# Nanobody variants against a translation elongation factor-like protein

The target is a translation elongation factor-like protein, or possibly one domain of it, from unclassified Candidatus Omnitrophota. The site combines strands bearing several hydrophobic side chains with loops rich in charged ones.

Target sequence: MQGEPVGVVTHYFSKPKVAVVKIKKGKIEIGDTLGFHGHTTNFKQKIDSLEIDHKAVETASKGREVGLQVKARVRPHDVVYKI

Starting nanobody: QVQLQESGGGLVQPGSSLRLSCAASGFTFDYYSMHWVRQAPGKGPEWVSIISGDGKFKNYATSVKGRFSISRDNPSKTLYLQMNSLRPEDSAVYYCARGFSFTFGGELYILIEYYRGQGTQVTVSS

Structure prediction before any mutation:
Amino acid sequence: MQGEPVGVVTHYFSKPKVAVVKIKKGKIEIGDTLGFHGHTTNFKQKIDSLEIDHKAVETASKGREVGLQVKARVRPHDVVYKI
Amino acid sequence: QVQLQESGGGLVQPGSSLRLSCAASGFTFDYYSMHWVRQAPGKGPEWVSIISGDGKFKNYATSVKGRFSISRDNPSKTLYLQMNSLRPEDSAVYYCARGFSFTFGGELYILIEYYRGQGTQVTVSS
Repeated sequence: MQGEPVGVVTHYFSKPKVAVVKIKKGKIEIGDTLGFHGHTTNFKQKIDSLEIDHKAVETASKGREVGLQVKARVRPHDVVYKI
Repeated sequence: QVQLQESGGGLVQPGSSLRLSCAASGFTFDYYSMHWVRQAPGKGPEWVSIISGDGKFKNYATSVKGRFSISRDNPSKTLYLQMNSLRPEDSAVYYCARGFSFTFGGELYILIEYYRGQGTQVTVSS
């Protein structure tokens, strides 16, 4: 396990390579390094974009779903860690 | 236990107006975009409109733009669709749905969750 679990992937839009992440604990901020882990998924990425409801945001907290660009495919139920 | 309940449909003549309501419970309402989707007999679902959680972003299917207006009242956890200048092709069961959306590269991307109520029937006939 690489860091604190912060959320789960709920959806992936393949064309723009955007993951939708439901934040279950804590927060995600621009500049954080997130790990994505699941059966077919294992990578880390520094986050430079976050969006809620068509707005770019600097931070997103527990209870929110956030869109963020990822460098590789993720799948629903993949766990997101804050490193 | 997301719950959505639609109401306000009816049988009306072309050119009439109706206002649909959707009562939401079981989730933090203002955290989510909300959508209207309609389904006519023998057809697949058709997306109608979206409103963002804070109510500041709205968009519509081309077929209803200028005639329909989406709104929400976050304190009462209620979504609305004002339908003006109704046409026979607007006849359908209307559902509200919870979702997520964003704009990237000028394109609108919409995720509609499969939480919906029984719907409310709108019938427009001469």

All structures and binding effects here are computed, with no experimental measurement behind them. Residues are numbered sequentially along each chain, not by an antibody scheme. Each step makes one change to the baseline, the best nanobody so far, and the change is kept only if it ranks higher.

## S33N

What happens when serine in CDR1 becomes asparagine?

Predicted affinity falls. S33 only grazes target D53, and the asparagine variant cannot be placed reliably on the target. Space may be limited here.

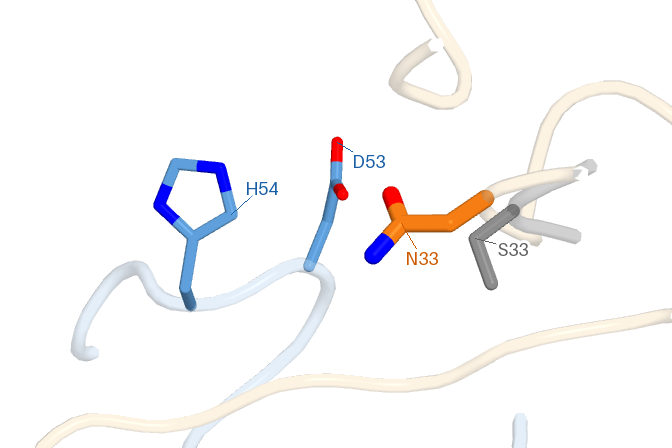
S33N near target D53 and H54, with the old side chain gray, the new one orange and target residues blue. Here and below, any dashes link polar atoms that lie close in one sampled model; a bond that most other predictions lack is treated as absent in the text.

## F102E

How does glutamate fare in place of this CDR3 phenylalanine?

It makes a poorer predicted binder. F102 rests against target F13, P16 and V18, while the variant has no dependable binding pose. Burying a charge in that hydrophobic patch is probably costly.

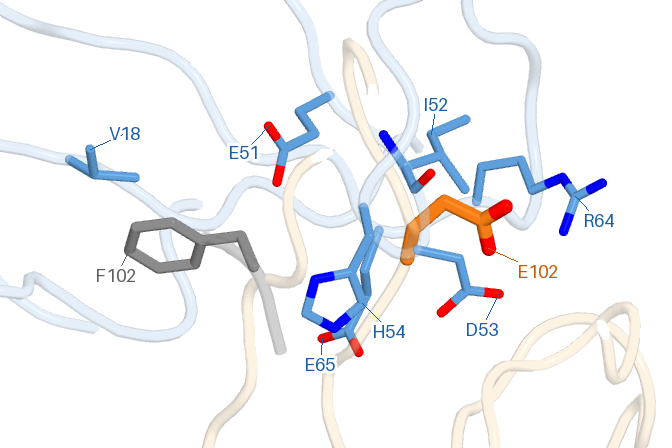
F102E laid onto the earlier design's pose, with target residues including V18, E51, H54 and E65.

## L111A

What does shortening this CDR3 leucine to alanine do?

It is predicted to boost binding, and L111A joins the baseline. Leucine contacts target H11, whereas alanine contacts both H11 and F13. The smaller side chain may let the loop settle closer to the target's strand.

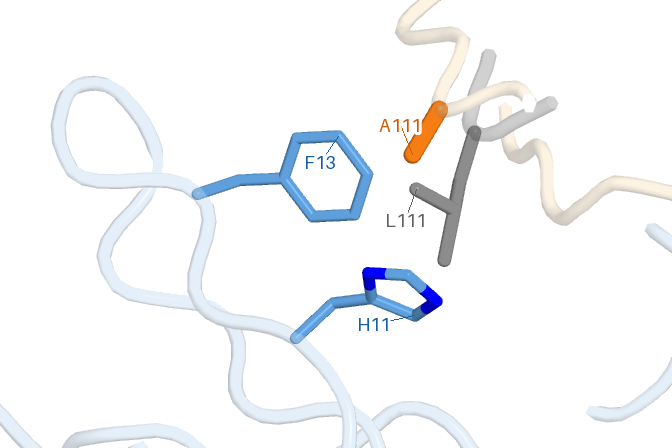
L111A beside target H11 and F13.

## S33I

How does isoleucine compare with serine at binder position 33?

It ranks far lower. Serine's glancing contact with target D53 again gives way to an uncertain pose. Since polar and hydrophobic replacements both do worse, size is the likelier problem.

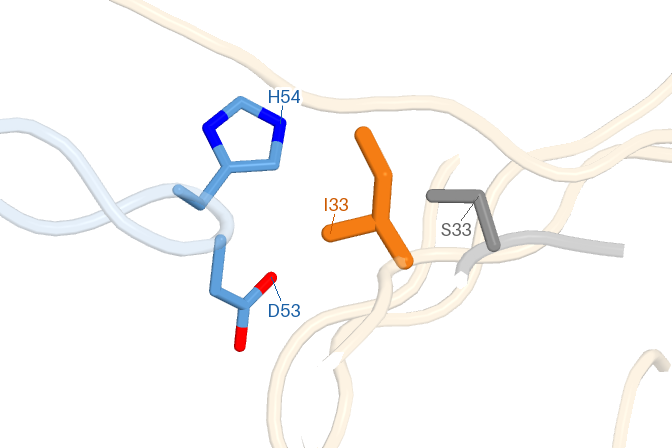
S33I near target D53 and H54.

## S52R

What if S52 in CDR2 becomes arginine?

Predicted affinity falls sharply. In this baseline, serine just brushes target D53 and H54, and no reliable pose emerges with arginine. Although its charge could complement target D53, the long side chain may not fit.

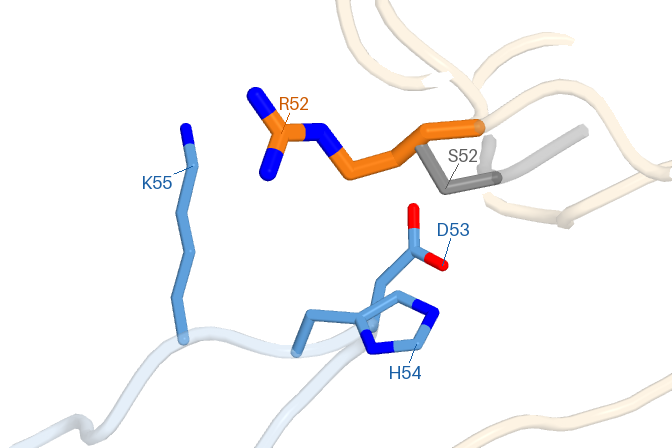
S52R with target D53, H54 and K55.

## G105R

What follows when a CDR3 glycine becomes arginine?

The variant ranks higher, so G105R is carried forward. Neither residue makes a lasting target contact, though binder D54 gains packing against target D53. The benefit may be indirect, perhaps through loop shape.

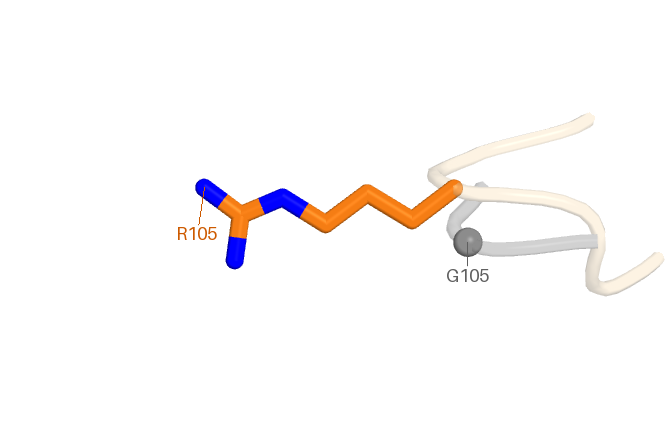
G105R, with no target residue close enough to draw.

## Y114G

How does the design respond to glycine in place of CDR3's Y114?

Predicted affinity rises, and Y114G enters the baseline alongside L111A and G105R. Neither tyrosine nor glycine consistently touches the target, so the contacts do not explain the gain.

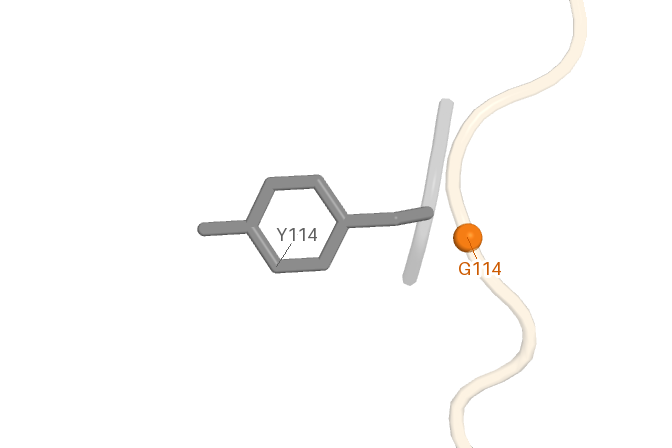
Y114G, with no target residue near enough to show.

## Y31D

What does aspartate do in place of this CDR1 tyrosine?

It gives a much poorer predicted binder. Y31 lies against target G63 and R64, but aspartate keeps only R64, and binder D54 stops packing against target D53. A negative charge near arginine apparently cannot replace the ring's broad surface.

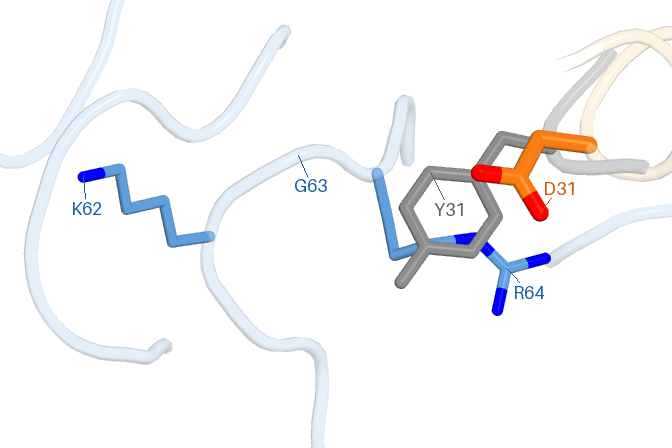
Y31D beside target K62, G63 and R64.

## Y31W

What about tryptophan at the same position?

It is predicted to diminish binding. Tryptophan still covers target G63 and R64, but binder Y32 loses its hydrogen bond to target K22, and binder S52 and D54 lose their packing against target D53. The larger ring may shift how the nanobody sits.

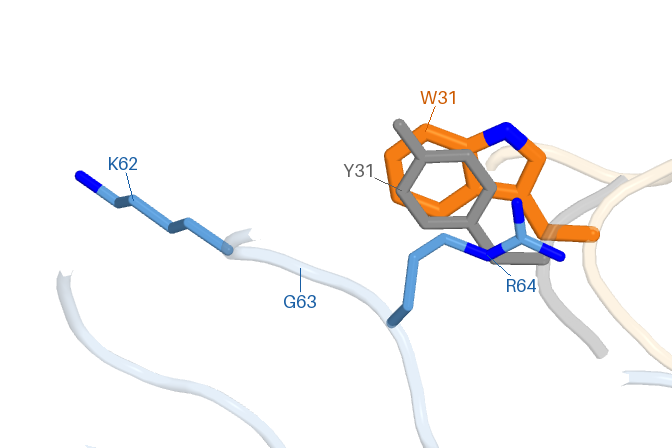
Y31W beside target K62, G63 and R64.

## F102W

How does tryptophan compare with phenylalanine at binder position 102?

It ranks lower. Tryptophan retains target F13, P16 and V18 and also reaches E51 and G67, while binder F100 and Y109 gain contacts too. Extra contact need not mean better fit, and phenylalanine seems better sized for this patch.

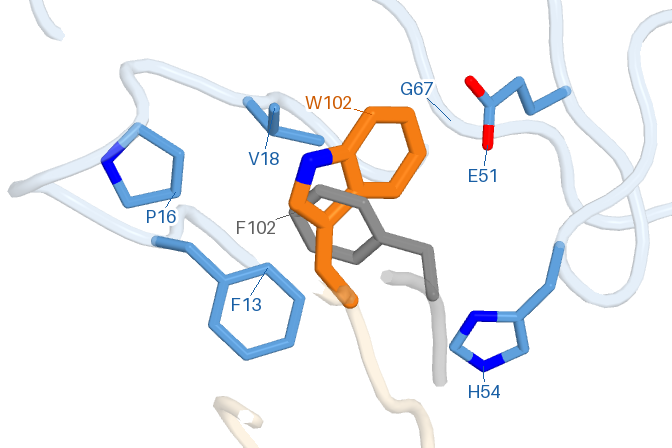
F102W among target F13, P16, V18, E51, H54 and G67.

## D54R

What comes of reversing the charge at this CDR2 position?

Predicted affinity falls. Binder D54 forms a salt bridge with target K55 while sitting near the like-charged target D53. Arginine reverses this, pairing with D53 and facing the positive K55, and keeps the backbone hydrogen bond to D53. One repulsion thus replaces another, and the loss of binder S52's packing against target D53 may tip the balance.

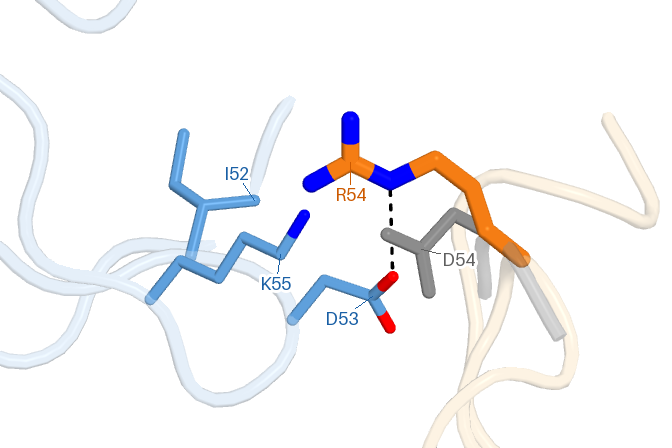
D54R with target I52, D53 and K55.

## F57T

What if F57 in CDR2 becomes threonine?

The result is a poorer predicted binder. Both residues touch target H54, but with threonine, binder S101 loses its backbone hydrogen bond to that histidine. The phenyl ring may help hold it in position for CDR3.

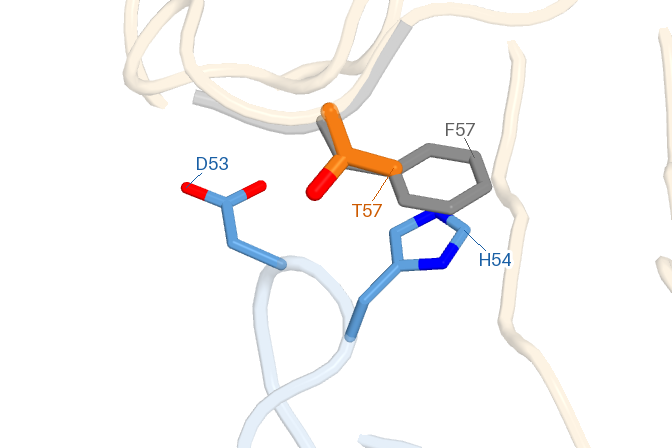
F57T near target D53 and H54.

## F57S

How does serine fare there?

It ranks far below the baseline. Phenylalanine's packing against target H54 dwindles to a faint touch, and binder S101 again loses its backbone bond. Binder D54 also loses its packing and backbone bond with target D53. The order of phenylalanine, threonine and serine suggests that nonpolar surface matters here.

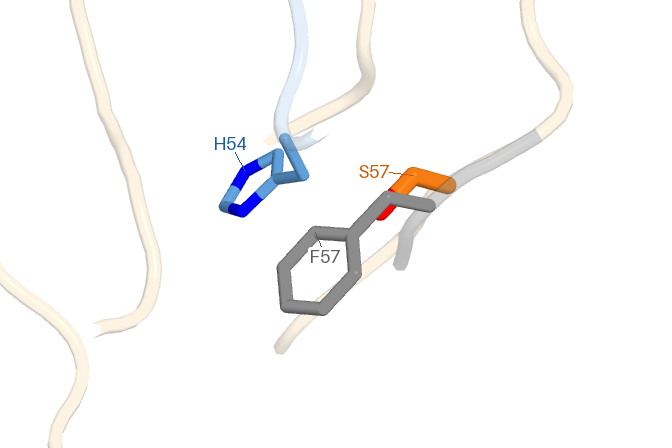
F57S beside target H54.

## G53S

What does giving this CDR2 glycine a serine side chain do?

The change is predicted to diminish binding. Serine keeps glycine's backbone hydrogen bond to target D53 and adds one through its side chain. However, binder S52 and D54 no longer pack against that aspartate, and D54 loses its backbone bond to it. Glycine probably permits a loop shape that suits its neighbours.

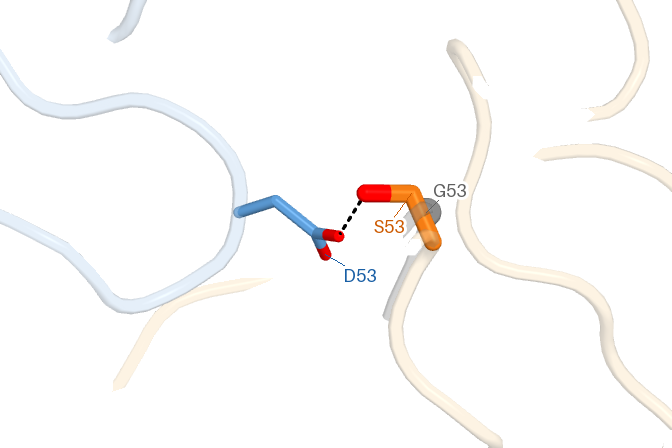
G53S beside target D53.

## F100G

What happens when F100 in CDR3 becomes glycine?

Predicted affinity falls steeply. The ring spans target V20, E65, V66 and G67, whereas glycine holds no stable contact. Binder S33 and F102 pick up contacts, but binder D54 and S101 lose backbone hydrogen bonds to the target. The ring appears to anchor the wider interface.

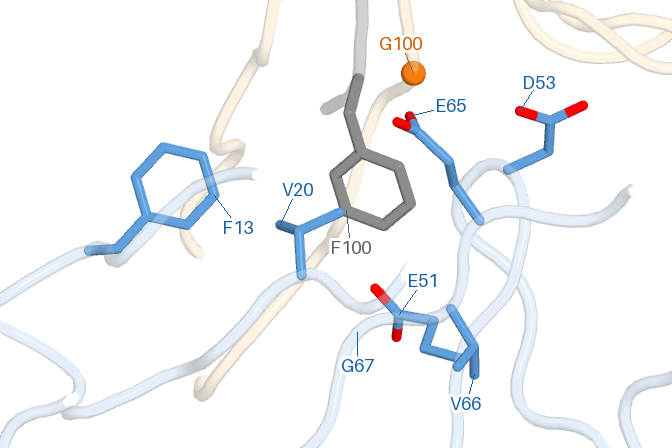
F100G with target residues including V20, E65, V66 and G67.

## S101Y

How does tyrosine do in place of the neighbouring serine?

It makes a far poorer predicted binder. S101 hydrogen-bonds to target H54 through both backbone and side chain. Tyrosine instead leans on target D53 and H54 and bonds to D53's backbone, while binder F57 and D54 lose their packing against that loop. Its bulk likely disrupts a close-fitting polar network.

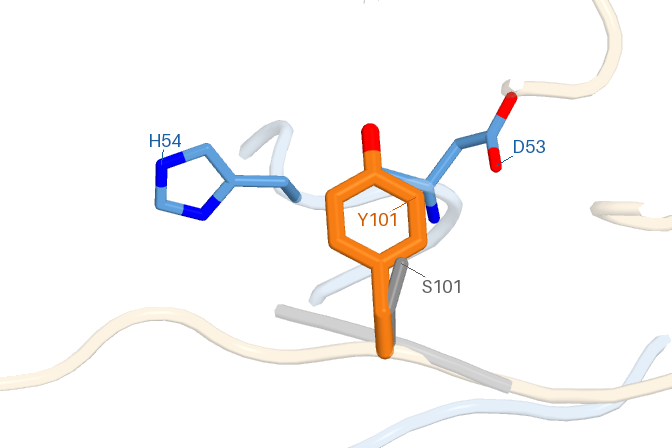
S101Y with target D53 and H54.

## S52N

What does asparagine do at binder position 52?

The variant ranks lower. Asparagine keeps serine's packing against target D53 and adds hydrogen bonds to its backbone and side chain, but binder D54 loses its packing there. As with arginine, a larger residue may crowd the loop.

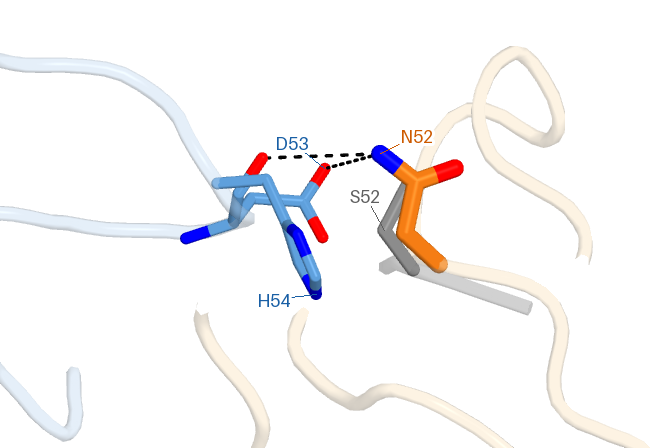
S52N near target D53 and H54.

## Y109L

What if leucine replaces this CDR3 tyrosine?

The change is predicted to diminish binding greatly. Leucine keeps tyrosine's contacts with target F13 and P16 and adds V18. Meanwhile, binder F100 loses target V66 and G67, and binder Y32 switches its hydrogen bond from target K22 to E65. The flat ring may be what keeps CDR3 seated across the strands.

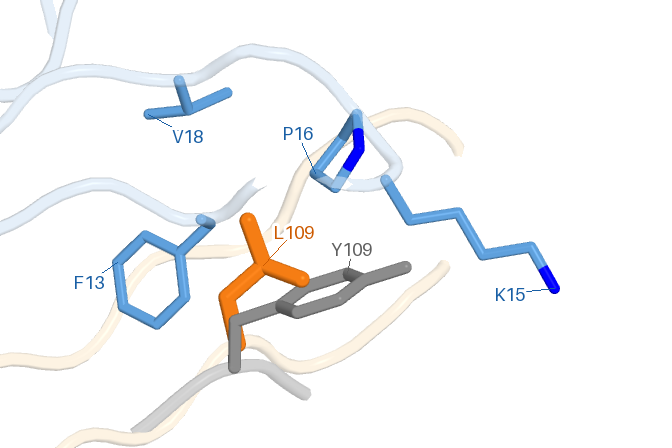
Y109L with target F13, K15, P16 and V18.

## F100L

How does leucine compare with phenylalanine at binder position 100?

Predicted affinity falls. Leucine retains target V20 and E65 and gains H11, but gives up V66 and G67. Binder F102 also moves off target P16 and V18 toward V20, E51 and V66. Leucine costs less than glycine, suggesting that hydrophobic bulk does part of the ring's job.

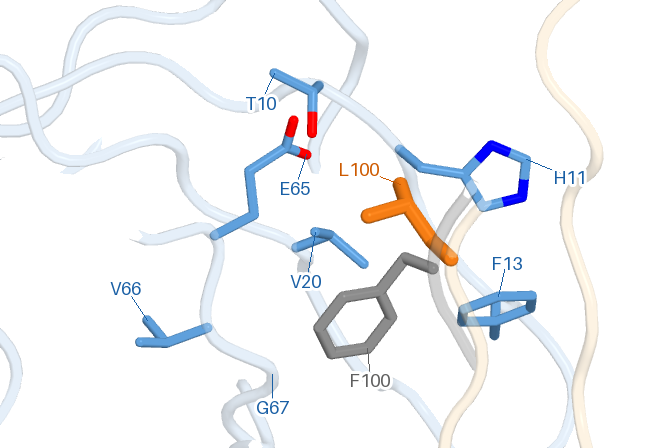
F100L with target residues including H11, V20, E65, V66 and G67.

## The resulting design

The best design combines L111A+G105R+Y114G. It ranks far higher than the start, and its interface is predicted with moderate confidence.

Final sequence: QVQLQESGGGLVQPGSSLRLSCAASGFTFDYYSMHWVRQAPGKGPEWVSIISGDGKFKNYATSVKGRFSISRDNPSKTLYLQMNSLRPEDSAVYYCARGFSFTFRGELYIAIEGYRGQGTQVTVSS

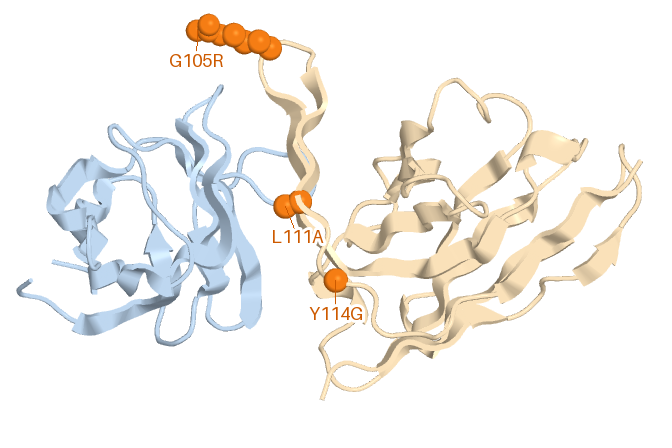
The whole final complex, with the target pale blue, the binder pale orange and side chains that differ from the start as orange spheres.

## What does this target want from a binder?

The predictions favor well-sized aromatic rings: binder F100 across target V20 and E65 to G67, binder F102 and Y109 around target F13 and P16, and binder Y31 against target G63 and R64.

At the target loop from D53 to K55, they favor small residues at binder S33, S52, G53 and S101. Binder F57 supplies a ring against target H54, and binder D54 a negative charge for target K55. Elsewhere in CDR3, alanine is preferred at 111, as are arginine at 105 and glycine at 114, although those two make no steady contact.

The predictions argue against enlarging the small residues at that loop, reversing the charge of binder D54, shrinking the contacting rings, or putting an acid or tryptophan at binder positions 31 and 102. An added contact at one position often comes with losses at others, so each change is best judged across the whole interface.